# Substitutions in a nanobody designed against a BrnT family toxin

A phenylalanine in a loop, flanked by arginine and asparagine, was the most distinctive residue of the site on the target, a bacterial BrnT family toxin. The site also included several strands and helical residues.

Target sequence: MKFEWDEEKNKTNQIKYGISFDVAREIFDDPFTLSFLDERFNYLEERWISIGQSKNDKIIVVAHLFYNEKGEEIIRIISARKATQKERKAYEKI

Starting nanobody (VHH) sequence: EVQLVESGGGLVQPGGSLRLSCAASGFNLGDYDMSWVRQAPGKGLEWVAVIFDETDRTDYVDSVKGRFTISRDNAKKSLYLQMNSLRAEDTAVYYCARLDDFSITLSESAIDVRGQGTLVTVSS

The two are predicted to dock like this:
Amino acid sequence: MKFEWDEEKNKTNQIKYGISFDVAREIFDDPFTLSFLDERFNYLEERWISIGQSKNDKIIVVAHLFYNEKGEEIIRIISARKATQKERKAYEKI
Amino acid sequence: EVQLVESGGGLVQPGGSLRLSCAASGFNLGDYDMSWVRQAPGKGLEWVAVIFDETDRTDYVDSVKGRFTISRDNAKKSLYLQMNSLRAEDTAVYYCARLDDFSITLSESAIDVRGQGTLVTVSS
């Protein structure tokens, strides 16, 4: 599994939400991460919202694509923020 | 400092056409999913069209498919809605909307930023 992102979006995300995409990717090492498929639109690649824990115990919500390219699974990070209190409680009840 | 300003609304006869424009400032337009939503008199908000930041794909509510076209020009920081074959039921205030990156529903809570709206009246 590989991770990718737009570096300009990474910089903007740090200004807007205080989360780097390097920190956001850490949630994908969490075996209890919750992932929800975004079905609002007829997306070409799968778009997901994932909620998981970073190494420093933050609960982070990550918007990302998931797709396969040349036999390799790729997560493309779009945006990331801290979980709300409701989202954190939902995550913690697993 | 984030703003969206709609223009291009007006009075038009049934079967007519209008082109709505939305000027964005304070952010990179291409970094977000963008949408046109509308509110008919006495009704709630209805999403009309969406353009996705990652693929430039578009989608439309069924009632406007084949008649409306969403597009954007990231260099001019502008979003557009070309409306053809207008009908009386298209009468509404049309809003340009920046969608929240983290919502999985099409509700008012999915809208991160919207403008003041531009009125489209389709009447004989």

All structures and binding changes were computed, not measured, and reflect how a predictive model rated each variant's interface. Numbering is sequential along each chain and follows no antibody scheme. Every substitution was in the binder, and each round was built on and compared with the working design, the best one up to that point.

Round 1. D33F in CDR1 was combined with D100R, F102Y and T105K in CDR3. The starting design had no reliable placement on the target, so the original contacts were unknown. The set was computed to be unfavorable and was dropped. The variant, though more positively charged, also lacked a reliable placement, leaving the result unexplained.

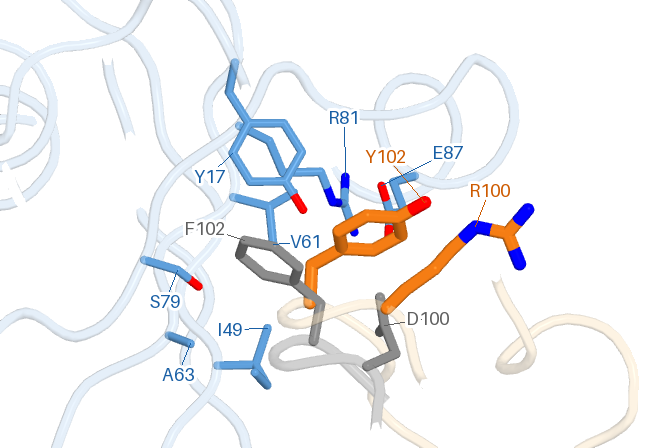
F102Y and D100R are shown with target Y17, V61, R81 and E87, with old side chains in gray, new ones in orange and target residues in blue. Here and below, any dashes link polar atoms that lie close in one sampled model; a bond that most other predictions lack is treated as absent in the text.

Round 2. D101K reversed a charge in CDR3 and I104E added one, at positions with no assigned contacts. The pair was predicted to weaken binding and was discarded. The modelled complex was too uncertain to suggest why.

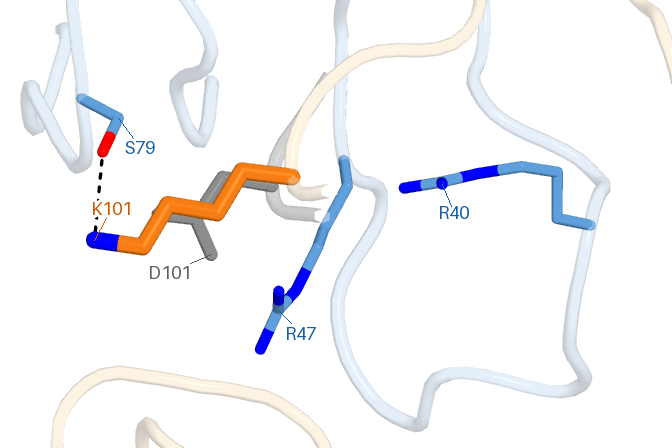
D101K is shown with target R40, R47 and S79.

Round 3. R57L replaced a CDR2 arginine, whose partners were unknown, with a hydrophobic residue. It was predicted to be tolerated, without a gain, and was not adopted. Binder L57 lay against target L44, suggesting that a nonpolar side chain could be accommodated there.

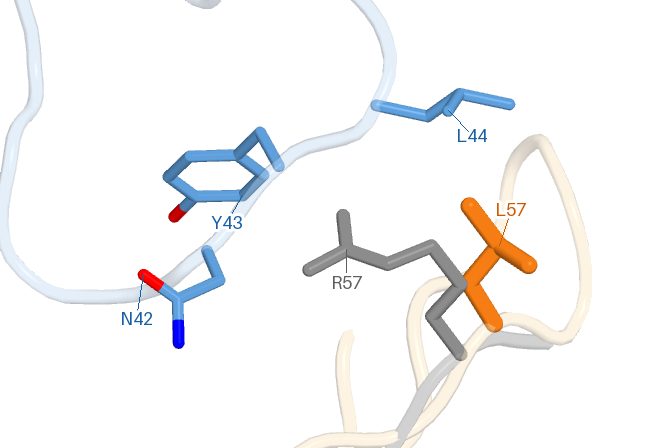
R57L is shown with target N42, Y43 and L44.

Round 4. D101N, F102L, I104K and L106M altered CDR3 residues that had no established contacts. Together they were predicted to destabilize the complex and were not kept. No dependable binding geometry emerged to single out a cause.

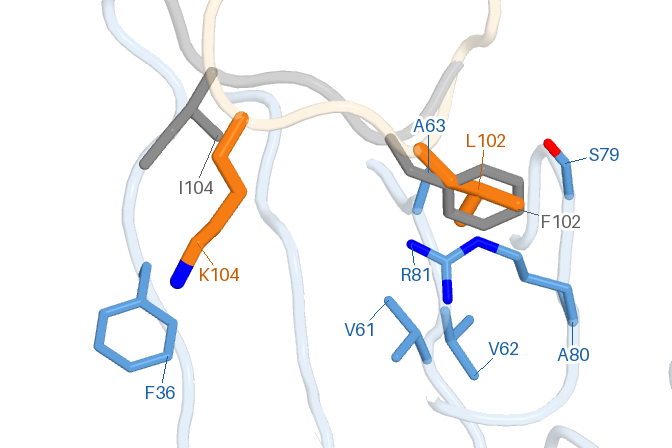
F102L and I104K are shown with target F36, V61, A63 and R81.

Round 5. Y32L in CDR1 accompanied D101G, F102Y and T105V in CDR3, again with the original contacts undefined. The combination was predicted to be damaging, and the starting sequence remained the working design. The uncertain structure offered no explanation.

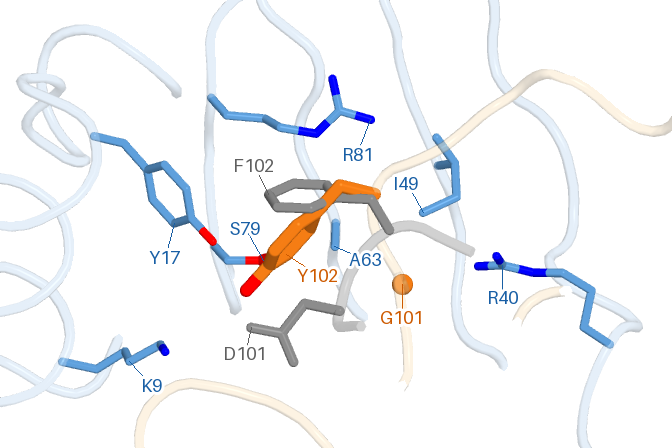
F102Y and D101G are shown with target K9, Y17, S79 and R81.

Round 6. D31F exchanged a CDR1 aspartate with no known partner for an aromatic ring. This was computed to be favorable and entered the working design. The nanobody now took up a defined position, with its F31 against target E8 and K9. The ring probably covered the aliphatic parts of these helical side chains, and removing a negative charge near E8 may also have helped.

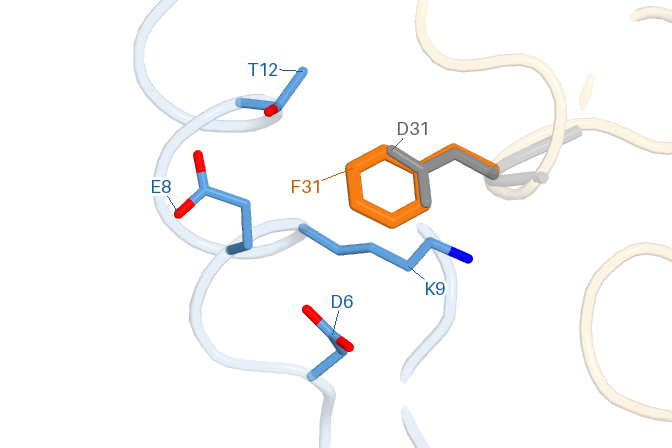
D31F is shown with target D6, E8, K9 and T12.

Round 7. D33S in CDR1 was paired with F102V in CDR3. Binder D33 had formed salt bridges with target R40 and R47, while F102 had occupied a pocket lined by target Y17, V61, A63, S79, A80 and R81. The pair was predicted to weaken binding and was rejected. The defined placement was lost, plausibly because serine could not form the salt bridges, valine underfilled the pocket, or both.

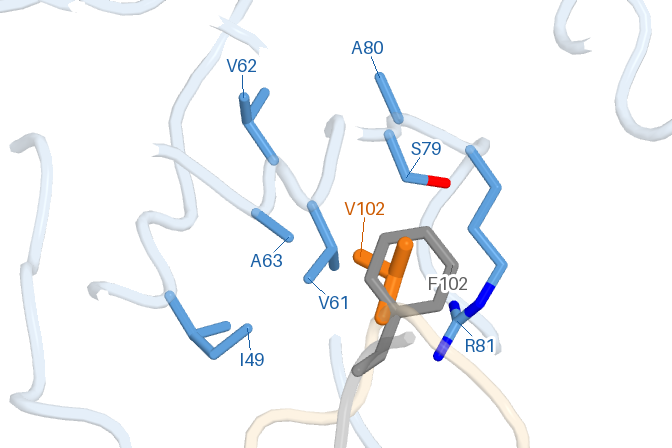
F102V is shown with target V61, A63, S79 and R81.

Round 8. F102Q and L106W changed the CDR3 pocket residue and a leucine that had rested on target R40 and F41. The variant was computed to be unfavorable and was set aside. Its contacts could not be assigned. A polar amide may have suited the largely nonpolar pocket poorly, although the tryptophan's effect could not be separated.

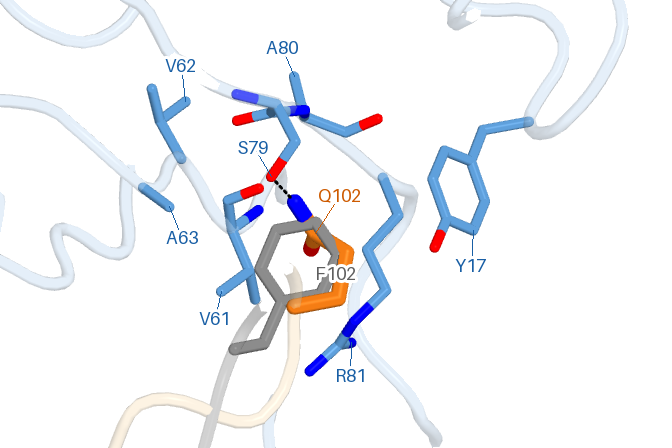
F102Q is shown with target Y17, V61, A63 and A80.

Round 9. F102I alone replaced the ring lying among target Y17, V61 and A63 with a branched aliphatic group. It was predicted to destabilize the complex, so phenylalanine stayed. The variant could not be placed reliably. Hydrophobicity was apparently insufficient, and side-chain shape probably mattered too.

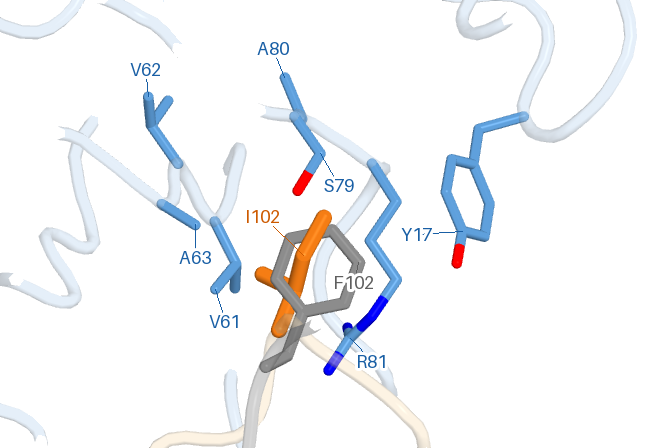
F102I is shown with target Y17, V61, A63 and R81.

Round 10. R57K and D59G in CDR2 were combined with F102Q and T105F in CDR3. Binder R57 had hydrogen-bonded to the target N42 backbone and touched Y43 and L44. Binder D59 had contacted target F41, F102 had filled the pocket, and T105 had only grazed target R40. The set was predicted to be severely damaging and was discarded. No trustworthy arrangement remained. Glutamine in the pocket was again a plausible cause, but any of the four could have contributed.

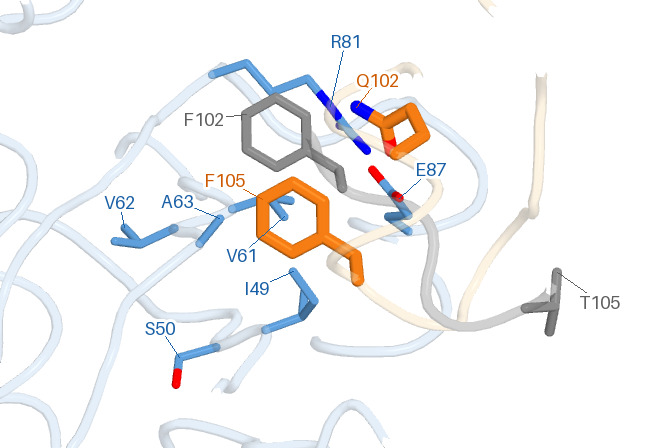
F102Q and T105F are overlaid on the earlier design's pose, with target I49, V61, R81 and E87.

Round 11. L106Q and D112E were made in CDR3, where L106 had lain against target R40 and F41 and D112 had scarcely reached target K16. The pair was predicted to strengthen binding and was carried forward. Binder Q106 kept contact with R40 and hydrogen-bonded to its backbone, E112 formed a salt bridge with K16, and binder L99 gained contact with F41. The new amide, the longer reach of glutamate, or both could account for the gain.

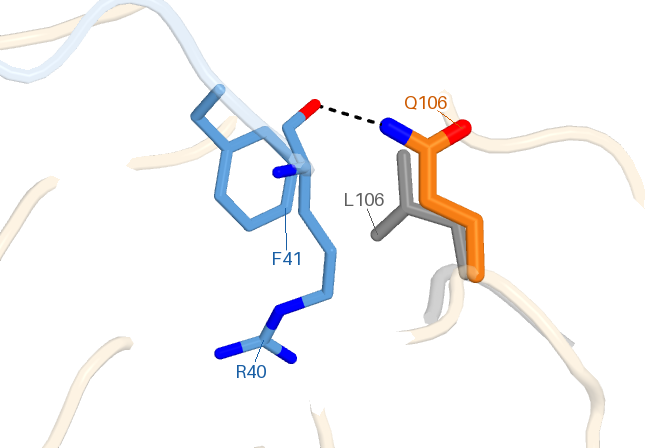
L106Q is shown with target R40 and F41.

Round 12. D33F, V50A, F102L and I104L spanned all three CDRs. Binder D33 had paired with target R47, V50 had touched target F41, F102 had sat in the pocket, and I104 had met target D38 and I49. The combination was computed to be roughly neutral and was not adopted. Binder F33 traded the salt bridge for contact with target Y43, A50 still touched F41, and L104 met target F36, I49, I51 and E87. Binder L102 occupied the pocket and made a backbone hydrogen bond to target R81, suggesting that leucine, which branches at the same carbon as phenylalanine, fitted better than isoleucine. Elsewhere, CDR1 contacts shifted from target E8 and K9 to K16, and binder E54 lost its salt bridge with target R76. Gains and losses may have cancelled.

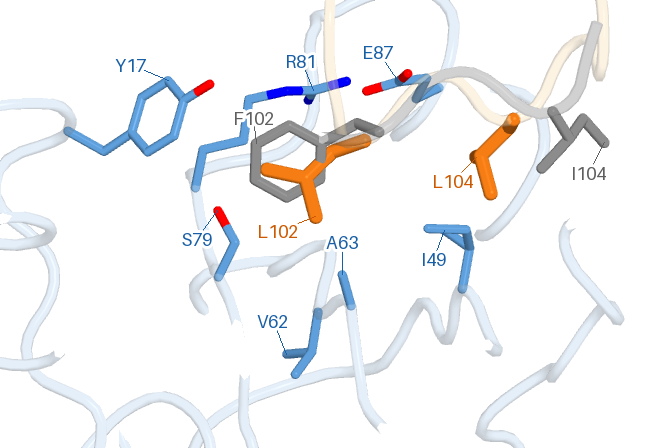
F102L and I104L are shown with target Y17, I49, R81 and E87.

Round 13. F102W enlarged the CDR3 ring held between target Y17 and the strands bearing V61 and S79. It was predicted to weaken binding greatly and was rejected. The nanobody no longer had a defined position, probably because the indole was too large for the pocket.

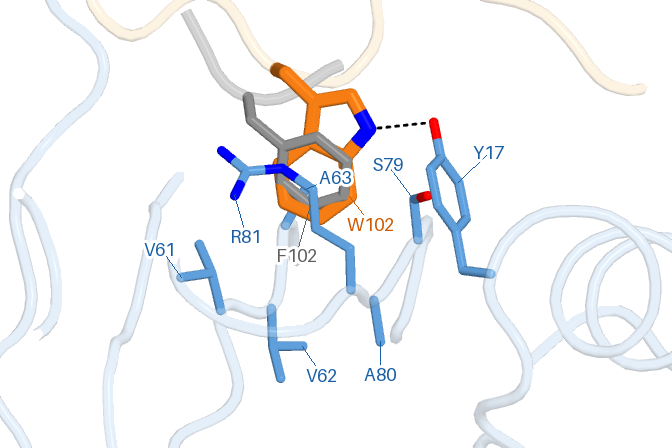
F102W is shown with target Y17, V61, A63 and S79.

Round 14. I104L moved the branch point of the CDR3 side chain that had touched target D38 and I49. Predicted to stabilize the complex, it joined the working design. Binder L104 retained both contacts and added target F36, so branching farther from the backbone seemed to cover this hydrophobic patch better.

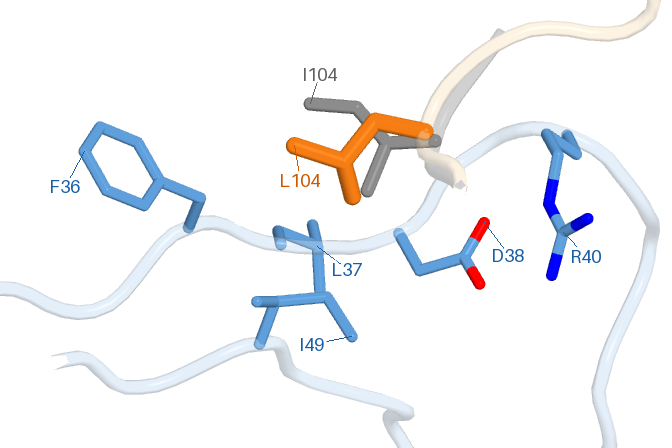
I104L is shown with target F36, D38 and I49.

Round 15. D33Y replaced the CDR1 aspartate that had formed a salt bridge with target R47. The substitution was computed to be unfavorable, and aspartate was retained. Binder Y33 lay against target Y43 and R47. Target K9 lost its salt bridges to binder D53 and E54 and gained one to D101. Aromatic packing apparently did not make up for the lost charge pairing, a cost that other substitutions may have masked in round 12.

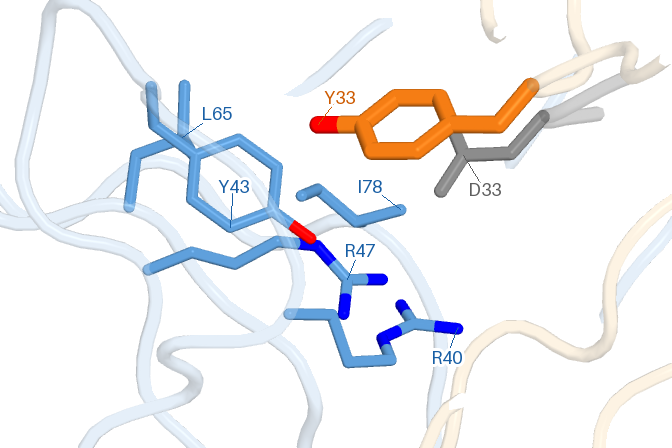
D33Y is shown with target R40, Y43 and R47.

Round 16. D101E lengthened a CDR3 acid that had touched and hydrogen-bonded to target S79. It was predicted to leave binding about the same, and the working design was unchanged. Binder E101 kept those interactions and added a salt bridge with target K16 and a hydrogen bond to target Y17. The costs of desolvating and ordering the longer side chain may have offset them.

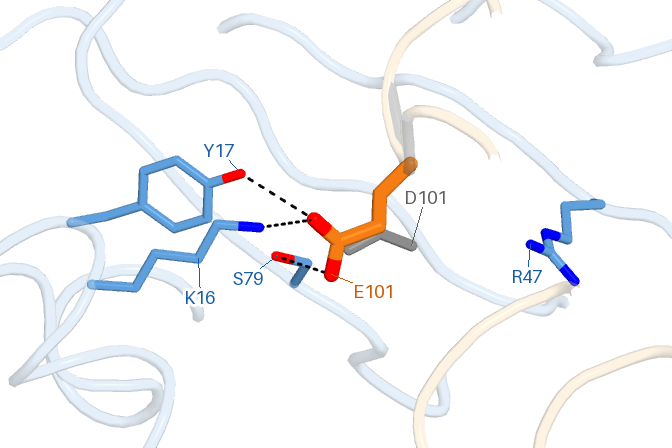
D101E is shown with target K16, Y17 and S79.

Round 17. F31L in CDR1 and E54S in CDR2 came with the CDR3 reversions L104I and Q106L. Binder F31 had covered target E8 and K9, and E54 had formed salt bridges with target K9 and R76. Binder L104 had reached target F36, D38 and I49, and Q106 had bonded to the target R40 backbone. The set was predicted to be damaging and was dropped. Binder L31 kept its neighbors and L106 touched R40 and F41, but S54 had no consistent partner, and both the F36 contact and the R40 hydrogen bond disappeared. Given round 14, L104I probably contributed.

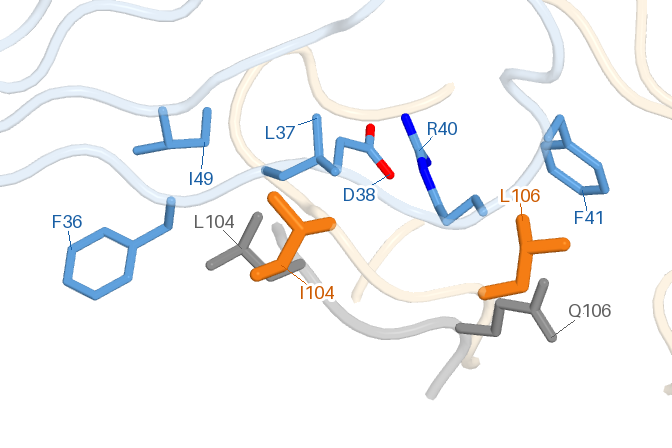
L104I and Q106L are shown with target F36, R40, F41 and I49.

Round 18. F52A, E54F and R57P in CDR2 were combined with D101E in CDR3. Binder F52 had touched target F41 and Y43, E54 had paired with target K9 and R76, R57 had rested on target L44, and D101 had bonded to target S79. The combination was predicted to be advantageous and was adopted. Binder F54 lay against target L65, Y67 and R76, while A52 kept the contact with Y43 and P57 that with L44. Binder E101 retained S79 and paired with K9, which lost its bridge to binder D53. Binder F31 added contact with target D6 and a backbone hydrogen bond to K9. The new aromatic packing was a plausible contributor, but only D101E had been tested alone, with a neutral result.

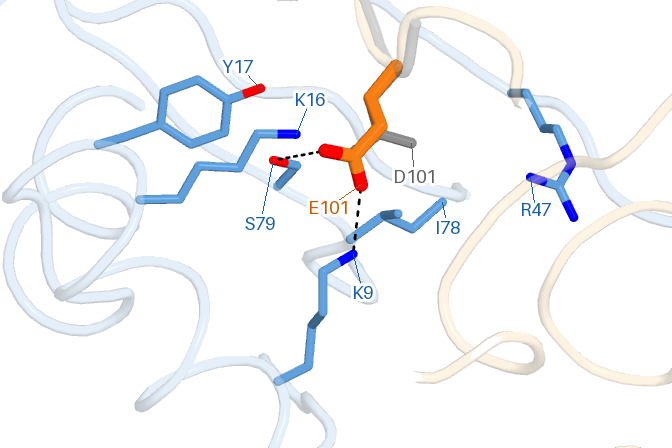
D101E is shown with target K9, K16, Y17 and S79.

The round 18 design was the best overall, carrying D31F, F52A, E54F, R57P, D101E, I104L, L106Q and D112E. It was computed to be far more favorable than the start, and its interface was modelled with confidence.

Final sequence: EVQLVESGGGLVQPGGSLRLSCAASGFNLGFYDMSWVRQAPGKGLEWVAVIADFTDPTDYVDSVKGRFTISRDNAKKSLYLQMNSLRAEDTAVYYCARLDEFSLTQSESAIEVRGQGTLVTVSS

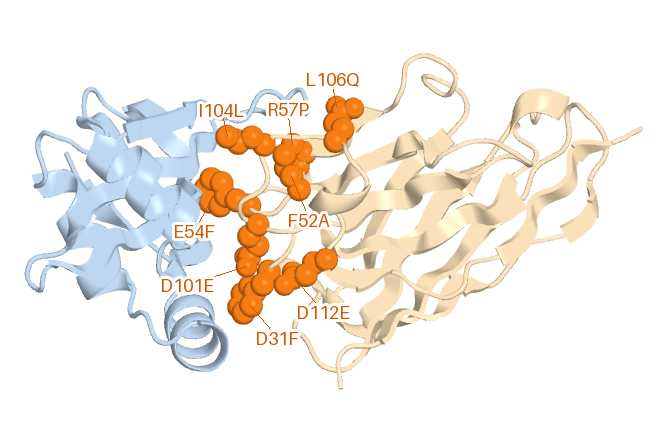
The final complex is shown with the target in pale blue, the binder in pale orange and side chains that differ from the start as orange spheres.

The predictions favored a binder anchored by phenylalanine at position 102, in the target pocket around Y17, V61, A63 and A80. Single substitutions also supported phenylalanine at 31, against target E8 and K9, and leucine at 104, against target F36 and I49. The target's loop phenylalanine, F41, was surrounded by binder framework residue W47 together with V50, D59, L99 and Q106. An aromatic residue at 54, with alanine at 52 and proline at 57, was favored only as part of a group.

Around this packing, the predictions favored acids facing the target's basic residues: aspartate at binder position 33 for R47 and, with support only from combinations, glutamate at 112 for K16 and at 101 for K9. Glutamine at 106, bonding to the target R40 backbone, had similarly shared support. The predictions argued against trading the acid at 33 for tyrosine and against β-branched, polar or oversized side chains at 102, where leucine was the only replacement tolerated, and then in just one combination.